# Mutating a minibinder against fibroblast growth factor

The target is a fibroblast growth factor from Acroporidae.

Target sequence: MGDELGIINNFPRLIRLSSKHGYFLRITEDRVEGIADENDKYVSVEMTSVGAGEVTLRGKNSKRFIAMSSTGSLYTTDEKSDECVFKEIYEAAFNSYRSKKYPDWYLAISKSGQAKYGPKTAPGQRAVKFLTNTI

Starting binder: MTALEKVRAKVERYARPYESSPVEMQSKIERIGGREYLVASIRRPHGERELERVFFYDLNENFAGELRITTTREGIRIVFYNAETGEAFTLEIQ

The two are predicted to dock like this:
Amino acid sequence: MGDELGIINNFPRLIRLSSKHGYFLRITEDRVEGIADENDKYVSVEMTSVGAGEVTLRGKNSKRFIAMSSTGSLYTTDEKSDECVFKEIYEAAFNSYRSKKYPDWYLAISKSGQAKYGPKTAPGQRAVKFLTNTI
Amino acid sequence: MTALEKVRAKVERYARPYESSPVEMQSKIERIGGREYLVASIRRPHGERELERVFFYDLNENFAGELRITTTREGIRIVFYNAETGEAFTLEIQ
């Protein structure tokens, strides 16, 4: 069945998110960060659609969702909440992921590979731009 | 407002940031697998691609899933998210 029509996958959509700074988004039990190694075990991300333009991002291996706290810190959690929801915004060749709950703040990986503090994020920054790569 | 009109409004609110681009919208009640869904879609160009997003809500206006269709010169990618199961299906047509 899938070979004649292409690949059919029956599991959560697995992607890698590549930042414009050259990192892969890494979701561990403890934190969100960037890493240059595309083969790292924590760079496989499960993307799920939860509403019109709304997604959650969960580490395949860590089982943790990315969330934005009320203070603007990115964190990981096993409890799905409205802090885990991001608006997926397309811009040219890149996607940005804006916190639904805190709409001024974006998922971002800094030039150093660290999760960027939400209040320091803005649309148009390289830090908020990602490419999705299907695994 | 009808349930369908409420669902269309949710999708219009999502599409609003793209109003500088051509956006085509449709909404309808559609029967799939013996169940009725409130369906709303948007279609727009995005660079060299054509993107279509189709959003499904059950008759109680709960989110049920999304179909993403990306058409390029190289082919069509279709991703279906099932919100009720948490699963996704990907189909590529060259």

The structures and the effects of every mutation are inferred from computational predictions, not measured.

## Helix 1 and the sheet

Predicted outcome for Y18F/E30L/F55Y, relative to the starting binder: a gain of affinity. Binder Y18 lies against target Y90 and hydrogen bonds to its backbone, whereas F18 settles against target I89 and R98, which may suit a ring without a hydroxyl. Binder residue 55 touches target A52 either way, and residue 30 stays off the interface. No single mutation can take the credit, and all three go forward as the working design.

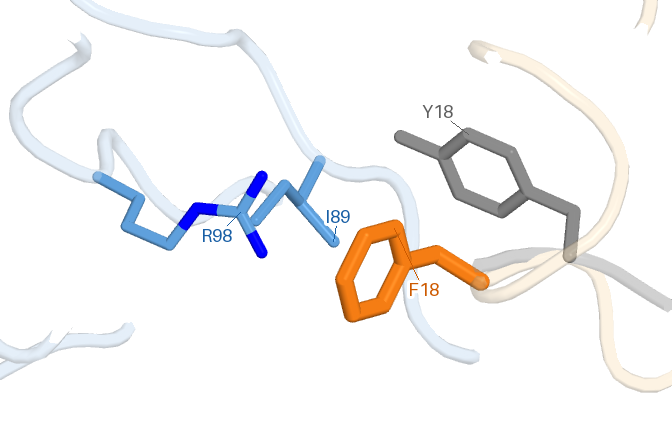
Y18F beside target I89 and R98, with the old binder laid onto the new pose, the old side chain gray, the new one orange and target residues blue. Only one of the repeated predictions is pictured each time, with dashes for its possible hydrogen bonds; the description keeps to bonds found in a majority of the models.

When V79D is introduced into the working design, predicted binding improves. The valine on strand 5 only grazes target R13, while aspartate rests against it and forms a salt bridge. That probably matters because binder R68 puts another positive charge close to the same arginine. D79 is kept.

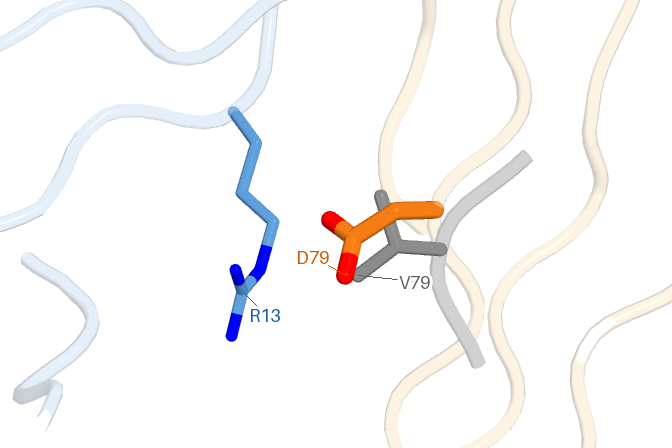
V79D next to target R13.

## Around target S49 to G53

Compared with the working design, the F63V mutant shows a large predicted loss of affinity. Binder F63 reaches from a loop to cover target S49, V50 and G51. With valine, the complex cannot be placed reliably. A plausible reading is that this stretch of small residues needs a broad, flat ring over it. F63 stays.

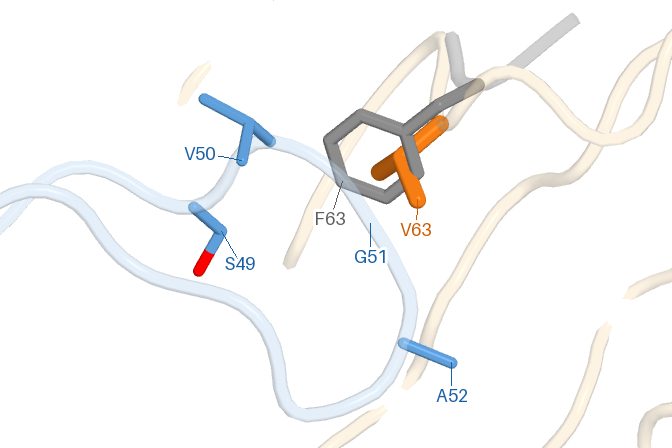
F63V laid onto the earlier design's pose, by target S49, V50, G51 and A52.

For Y57W/R68Q, the model gives strongly impaired binding. Tryptophan still touches target A52 but lacks the tyrosine's hydrogen bond to its backbone. Glutamine removes a like-charge pairing with target R13, at the price of the salt bridge to target E88. The pose also shifts, and binder H46 loses contacts with target Y90, A92 and A93. Either mutation could be responsible, and neither is kept.

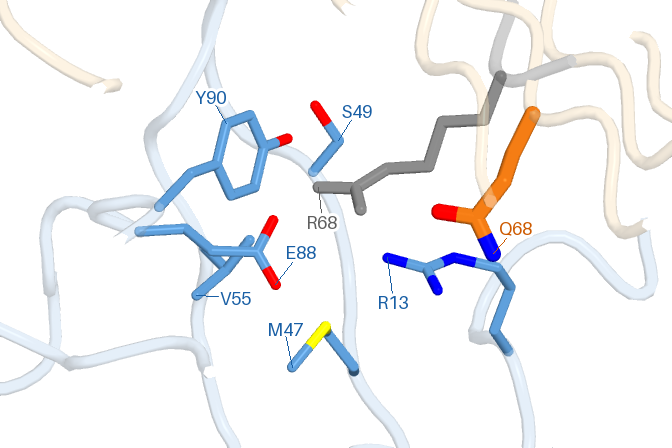
R68Q among target residues including R13, E88 and Y90.

The binder bearing Y14W/F63Y is predicted to stick far less well than the working design. The local contacts hardly explain this: binder W14 keeps target A52, G53 and the hydrogen bond to the E88 backbone, losing only its packing on E88, and binder Y63 covers the same residues as before. Farther off, binder R44 leaves target Y90 and binder H46 loses hydrogen bonds to target F94 and N95, so the extra bulk may disturb the overall fit. The pair is dropped.

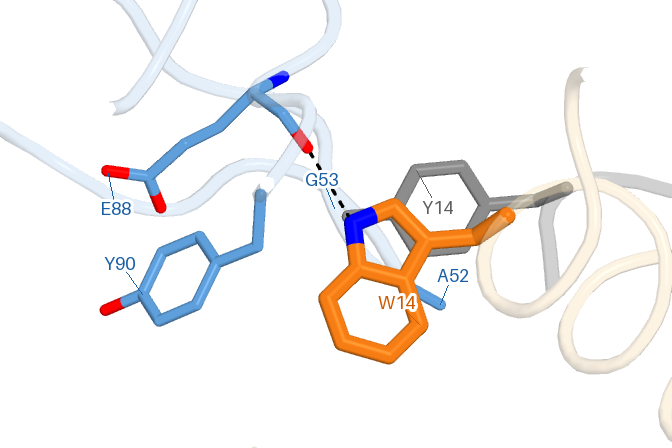
Y14W near target A52, G53, E88 and Y90.

## Target Y90 and its surroundings

Predicted outcome for R44F: a large gain of affinity. Both side chains reach from strand 2 to target Y90, but phenylalanine offers a rigid, uncharged ring in place of a flexible cation. Binder F18 now contacts that tyrosine too, suggesting that a small aromatic cluster forms around it. F44 joins the working design.

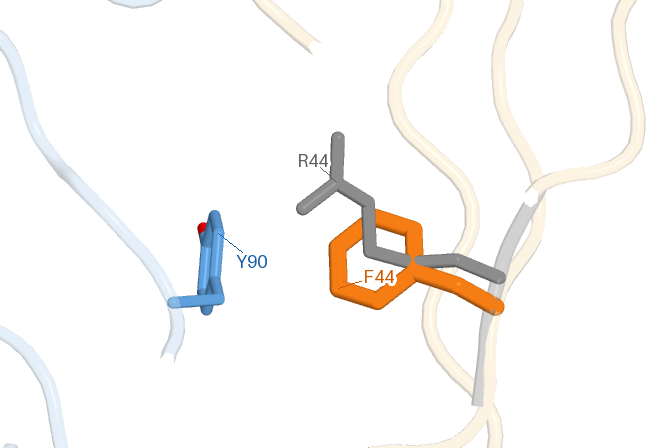
R44F against target Y90.

When F18D/F63I/L91I goes into the working design, predicted binding declines sharply, and no dependable pose emerges. The binder gives up the F18 ring on target Y90 and the F63 ring on target S49 to G51, and reshapes the side chain touching target L5. Isoleucine at 63 is a natural suspect given the valine result, though a charge at 18 could also hurt. None is retained.

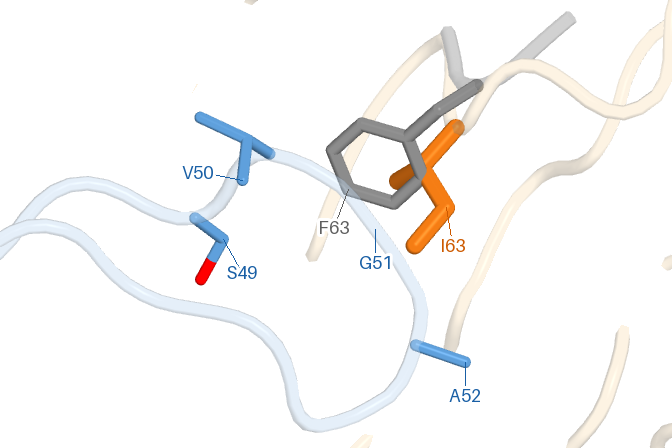
F63I laid onto the earlier design's pose, with target S49 through A52.

Relative to the working design, Y14E/F18Y/H46V shows a large loss of computed affinity. Binder H46 contacts target Y90, A93 and F94, and hydrogen bonds to target N95 and the backbone of A92 and F94. Valine touches only target Y90 and A92, and its side chain cannot hydrogen bond. Binder E14 gains a salt bridge to target K87 but loses the bond to the E88 backbone, while binder Y18 finds no lasting contact. Losing the histidine's network likely contributes, and the mutant is set aside.

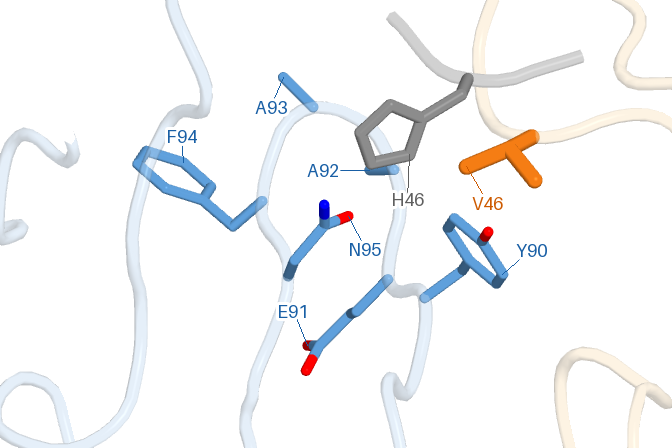
H46V facing target Y90 through N95.

For R53K/D79N, the model returns much weaker binding. Binder K53 looks comfortable, keeping the hydrogen bond to target Y90 and adding a salt bridge to target E88. Neutral binder N79, however, loses hold of target R13. Together with V79D, this suggests that the charge at 79 matters, although the lysine is not tested alone. Both are discarded.

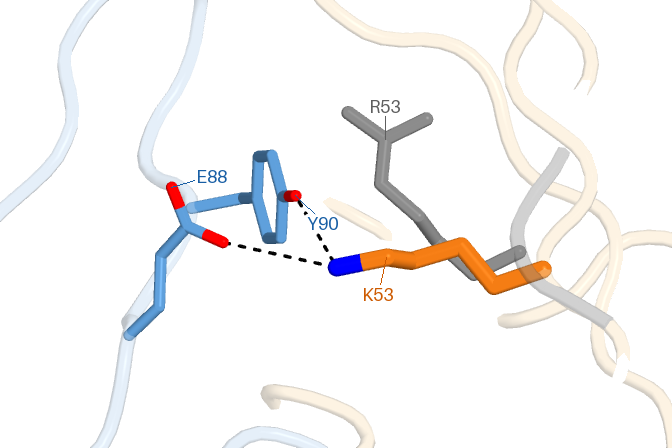
R53K with target E88 and Y90.

The binder bearing H46R alone is expected to hold the target far more weakly than the working design. Arginine lies against target Y90 and A92 but makes none of the histidine's hydrogen bonds, and binder Y14 loses its bond to the target E88 backbone. In this background, the longer side chain apparently fails to line up with the polar groups of target A92 to N95. H46 remains.

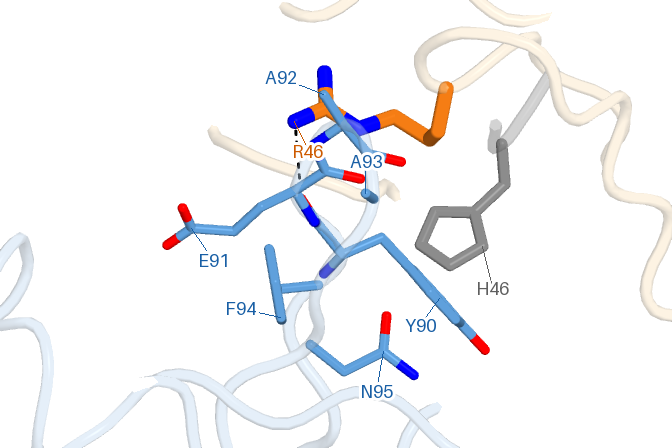
H46R alongside target Y90 through N95.

## Strands 3 and 6

Predicted outcome for E50Y/I93V: a large loss of affinity. Binder residue 50 has no stable target contact in either form, while shortening binder I93 nearly removes its contact with target L5. Across the interface, binder Y14 loses target G53 and the E88 backbone, and binder F18 leaves target Y90. Thinner packing at strand 6 may contribute, but it does not readily explain those distant changes. The working design is unchanged.

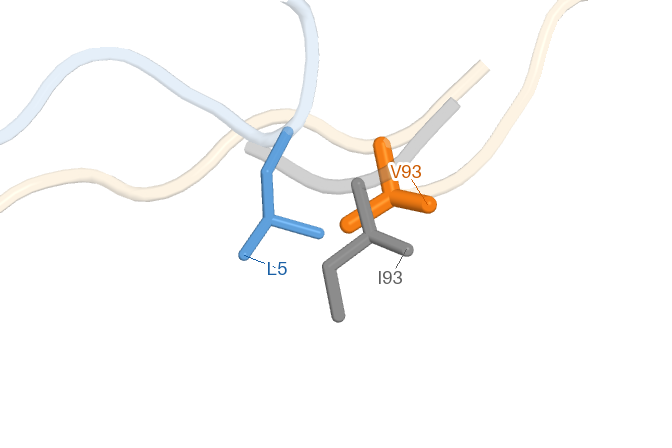
I93V beside target L5.

With Y57R/L91F introduced, predicted binding falls steeply, and the model cannot settle on a bound arrangement. Binder Y57 normally hydrogen bonds to the target A52 backbone, and binder L91 rests on target L5. Arginine may be a poor substitute for the tyrosine's well-placed hydroxyl, or phenylalanine may crowd strand 6, but without a pose these are guesses. Neither goes forward.

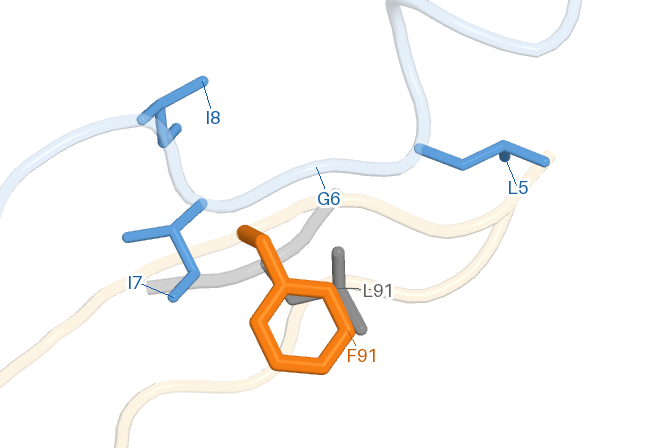
L91F laid onto the earlier design's pose, near target L5, G6, I7 and I8.

Compared with the working design, the binder carrying R13N/R53H/Y57F shows a large drop in predicted affinity. The binder's own residue 13 makes no consistent contact before or after. Binder H53 touches target Y90 without the arginine's hydrogen bond, and binder F57, lacking a hydroxyl, loses the bond to target A52 and scarcely reaches it. These lost polar anchors are a likely cause, and the mutant is not kept.

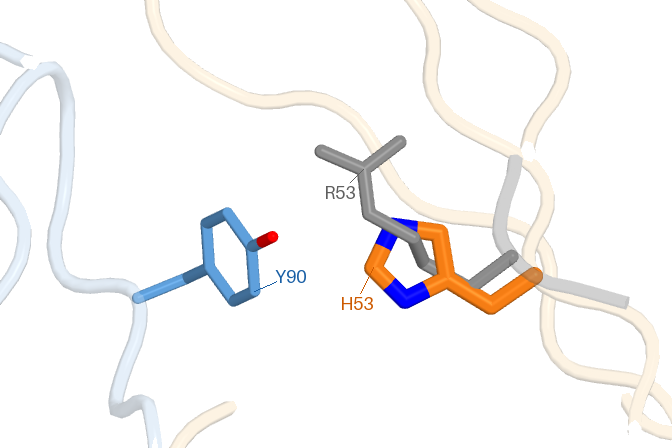
R53H next to target Y90.

## The loop at binder position 63

For F63Q, modelled binding is severely impaired. As with valine, there is no trustworthy pose to inspect. Glutamine is longer but also polar and flexible, so reach alone seems insufficient to replace a ring over target S49, V50 and G51. The working design keeps F63.

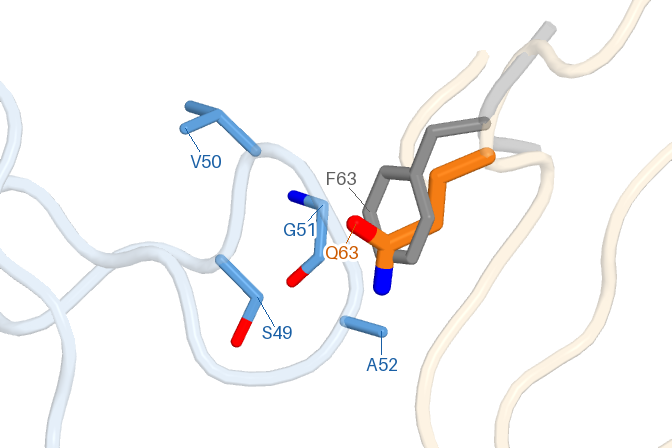
F63Q laid onto the earlier design's pose, over target S49 through A52.

## The end of helix 1 and target K87 to R98

The binder bearing P17E/E19I is predicted to stick better than the working design. Neither original residue engages the target steadily, whereas binder E17 forms a salt bridge with target R98 and binder I19 lies on target Y90. Binder F18 moves its packing from Y90 to target K87 and I89, and its backbone now hydrogen bonds to that of target Y90. Removing proline may let the helix end adjust, though the two effects are not separated. Both mutations are carried forward.

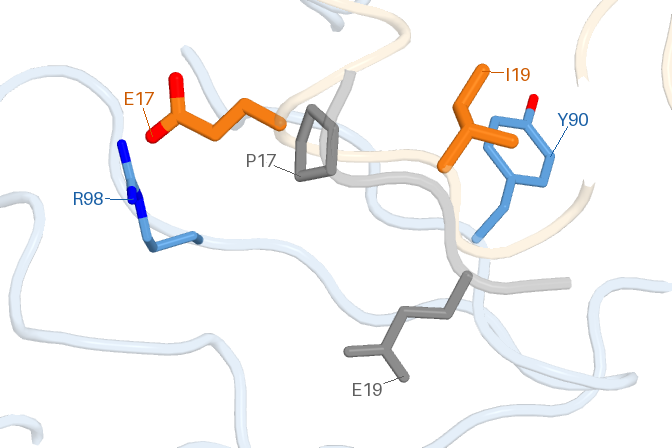
P17E and E19I with target Y90 and R98, the old binder laid onto the new pose.

Predicted outcome for F18H/F89Y: essentially no change in affinity. Binder H18 keeps target K87, I89 and the backbone pairing with Y90, and hydrogen bonds to target R98 as binder E17 loses its salt bridge there. Binder residue 89 goes from brushing target N9 to F11 to resting on target I8. Gains and losses may cancel, and the working design stays as it is.

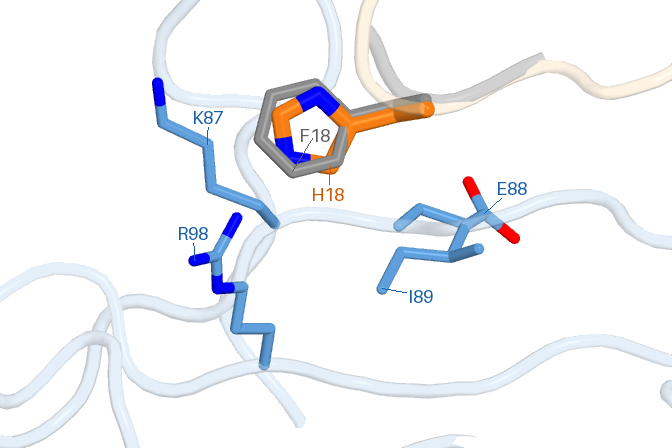
F18H among target K87, E88, I89 and R98.

When F18Y/H46R/Y55F is introduced, predicted binding holds about steady. Binder Y18 hydrogen bonds to target R98, again with loss of the E17 salt bridge, and binder F55 still touches target A52. Unlike in the earlier H46R mutant, binder R46 now bonds to target N95 and the backbone of A92, A93 and F94. The remodelled helix end or the accompanying mutations may permit this, suggesting that the bonds matter more than which residue supplies them. The mutant is not adopted.

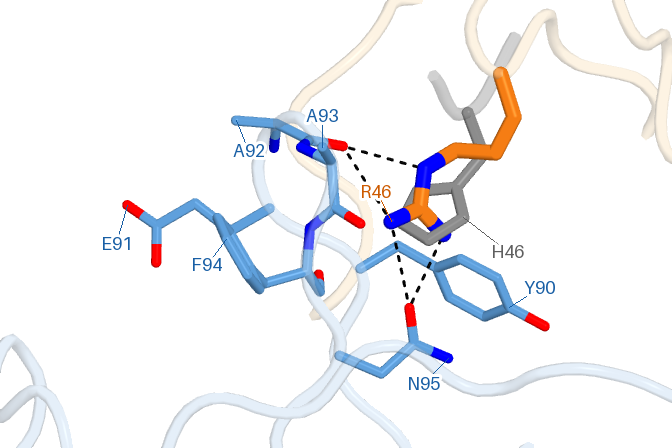
H46R with target Y90, E91, A92, A93, F94 and N95.

## The whole interface

The best design overall carries P17E/Y18F/E19I/E30L/R44F/F55Y/V79D and is predicted to bind far better than the start.

Final sequence: MTALEKVRAKVERYAREFISSPVEMQSKILRIGGREYLVASIRFPHGERELERVYFYDLNENFAGELRITTTREGIRIDFYNAETGEAFTLEIQ

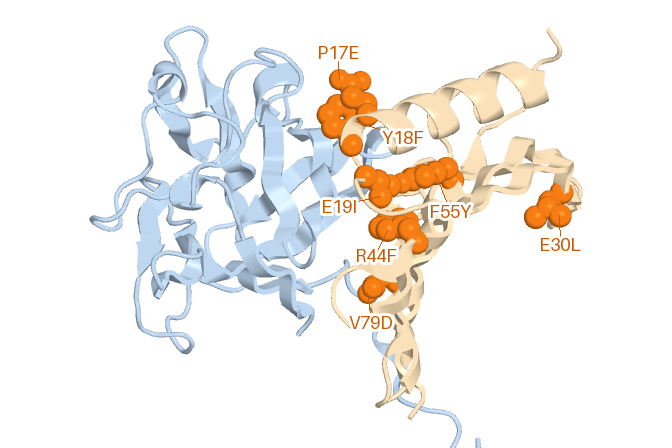
The final complex, with the target pale blue, the binder pale orange and side chains that differ from the start as orange spheres.

The predictions favor nonpolar cover at two places on the target. Target S49 to G51 wants phenylalanine at binder position 63. Target Y90 wants phenylalanine at binder 44, with binder I19 and L51 alongside. Among charged contacts, the clearest preference is for aspartate at binder 79, opposite target R13.

They also favor a side chain at binder 46 that hydrogen bonds to target A92 through N95, with histidine more dependable than arginine. Combined mutants suggest keeping binder Y14 for the target E88 backbone, Y57 for the target A52 backbone, R53 for target Y90, R68 for the E88 charge, and L91 and I93 for target L5. Binder 18 appears to accept F, H or Y once E17 and I19 are present, and binder 55 either F or Y.

The changes to avoid, on these predictions, are replacing the ring at binder 63 with a branched or polar side chain, neutralizing binder 79, and stripping the hydrogen-bonding groups from binder 46, 53 and 57.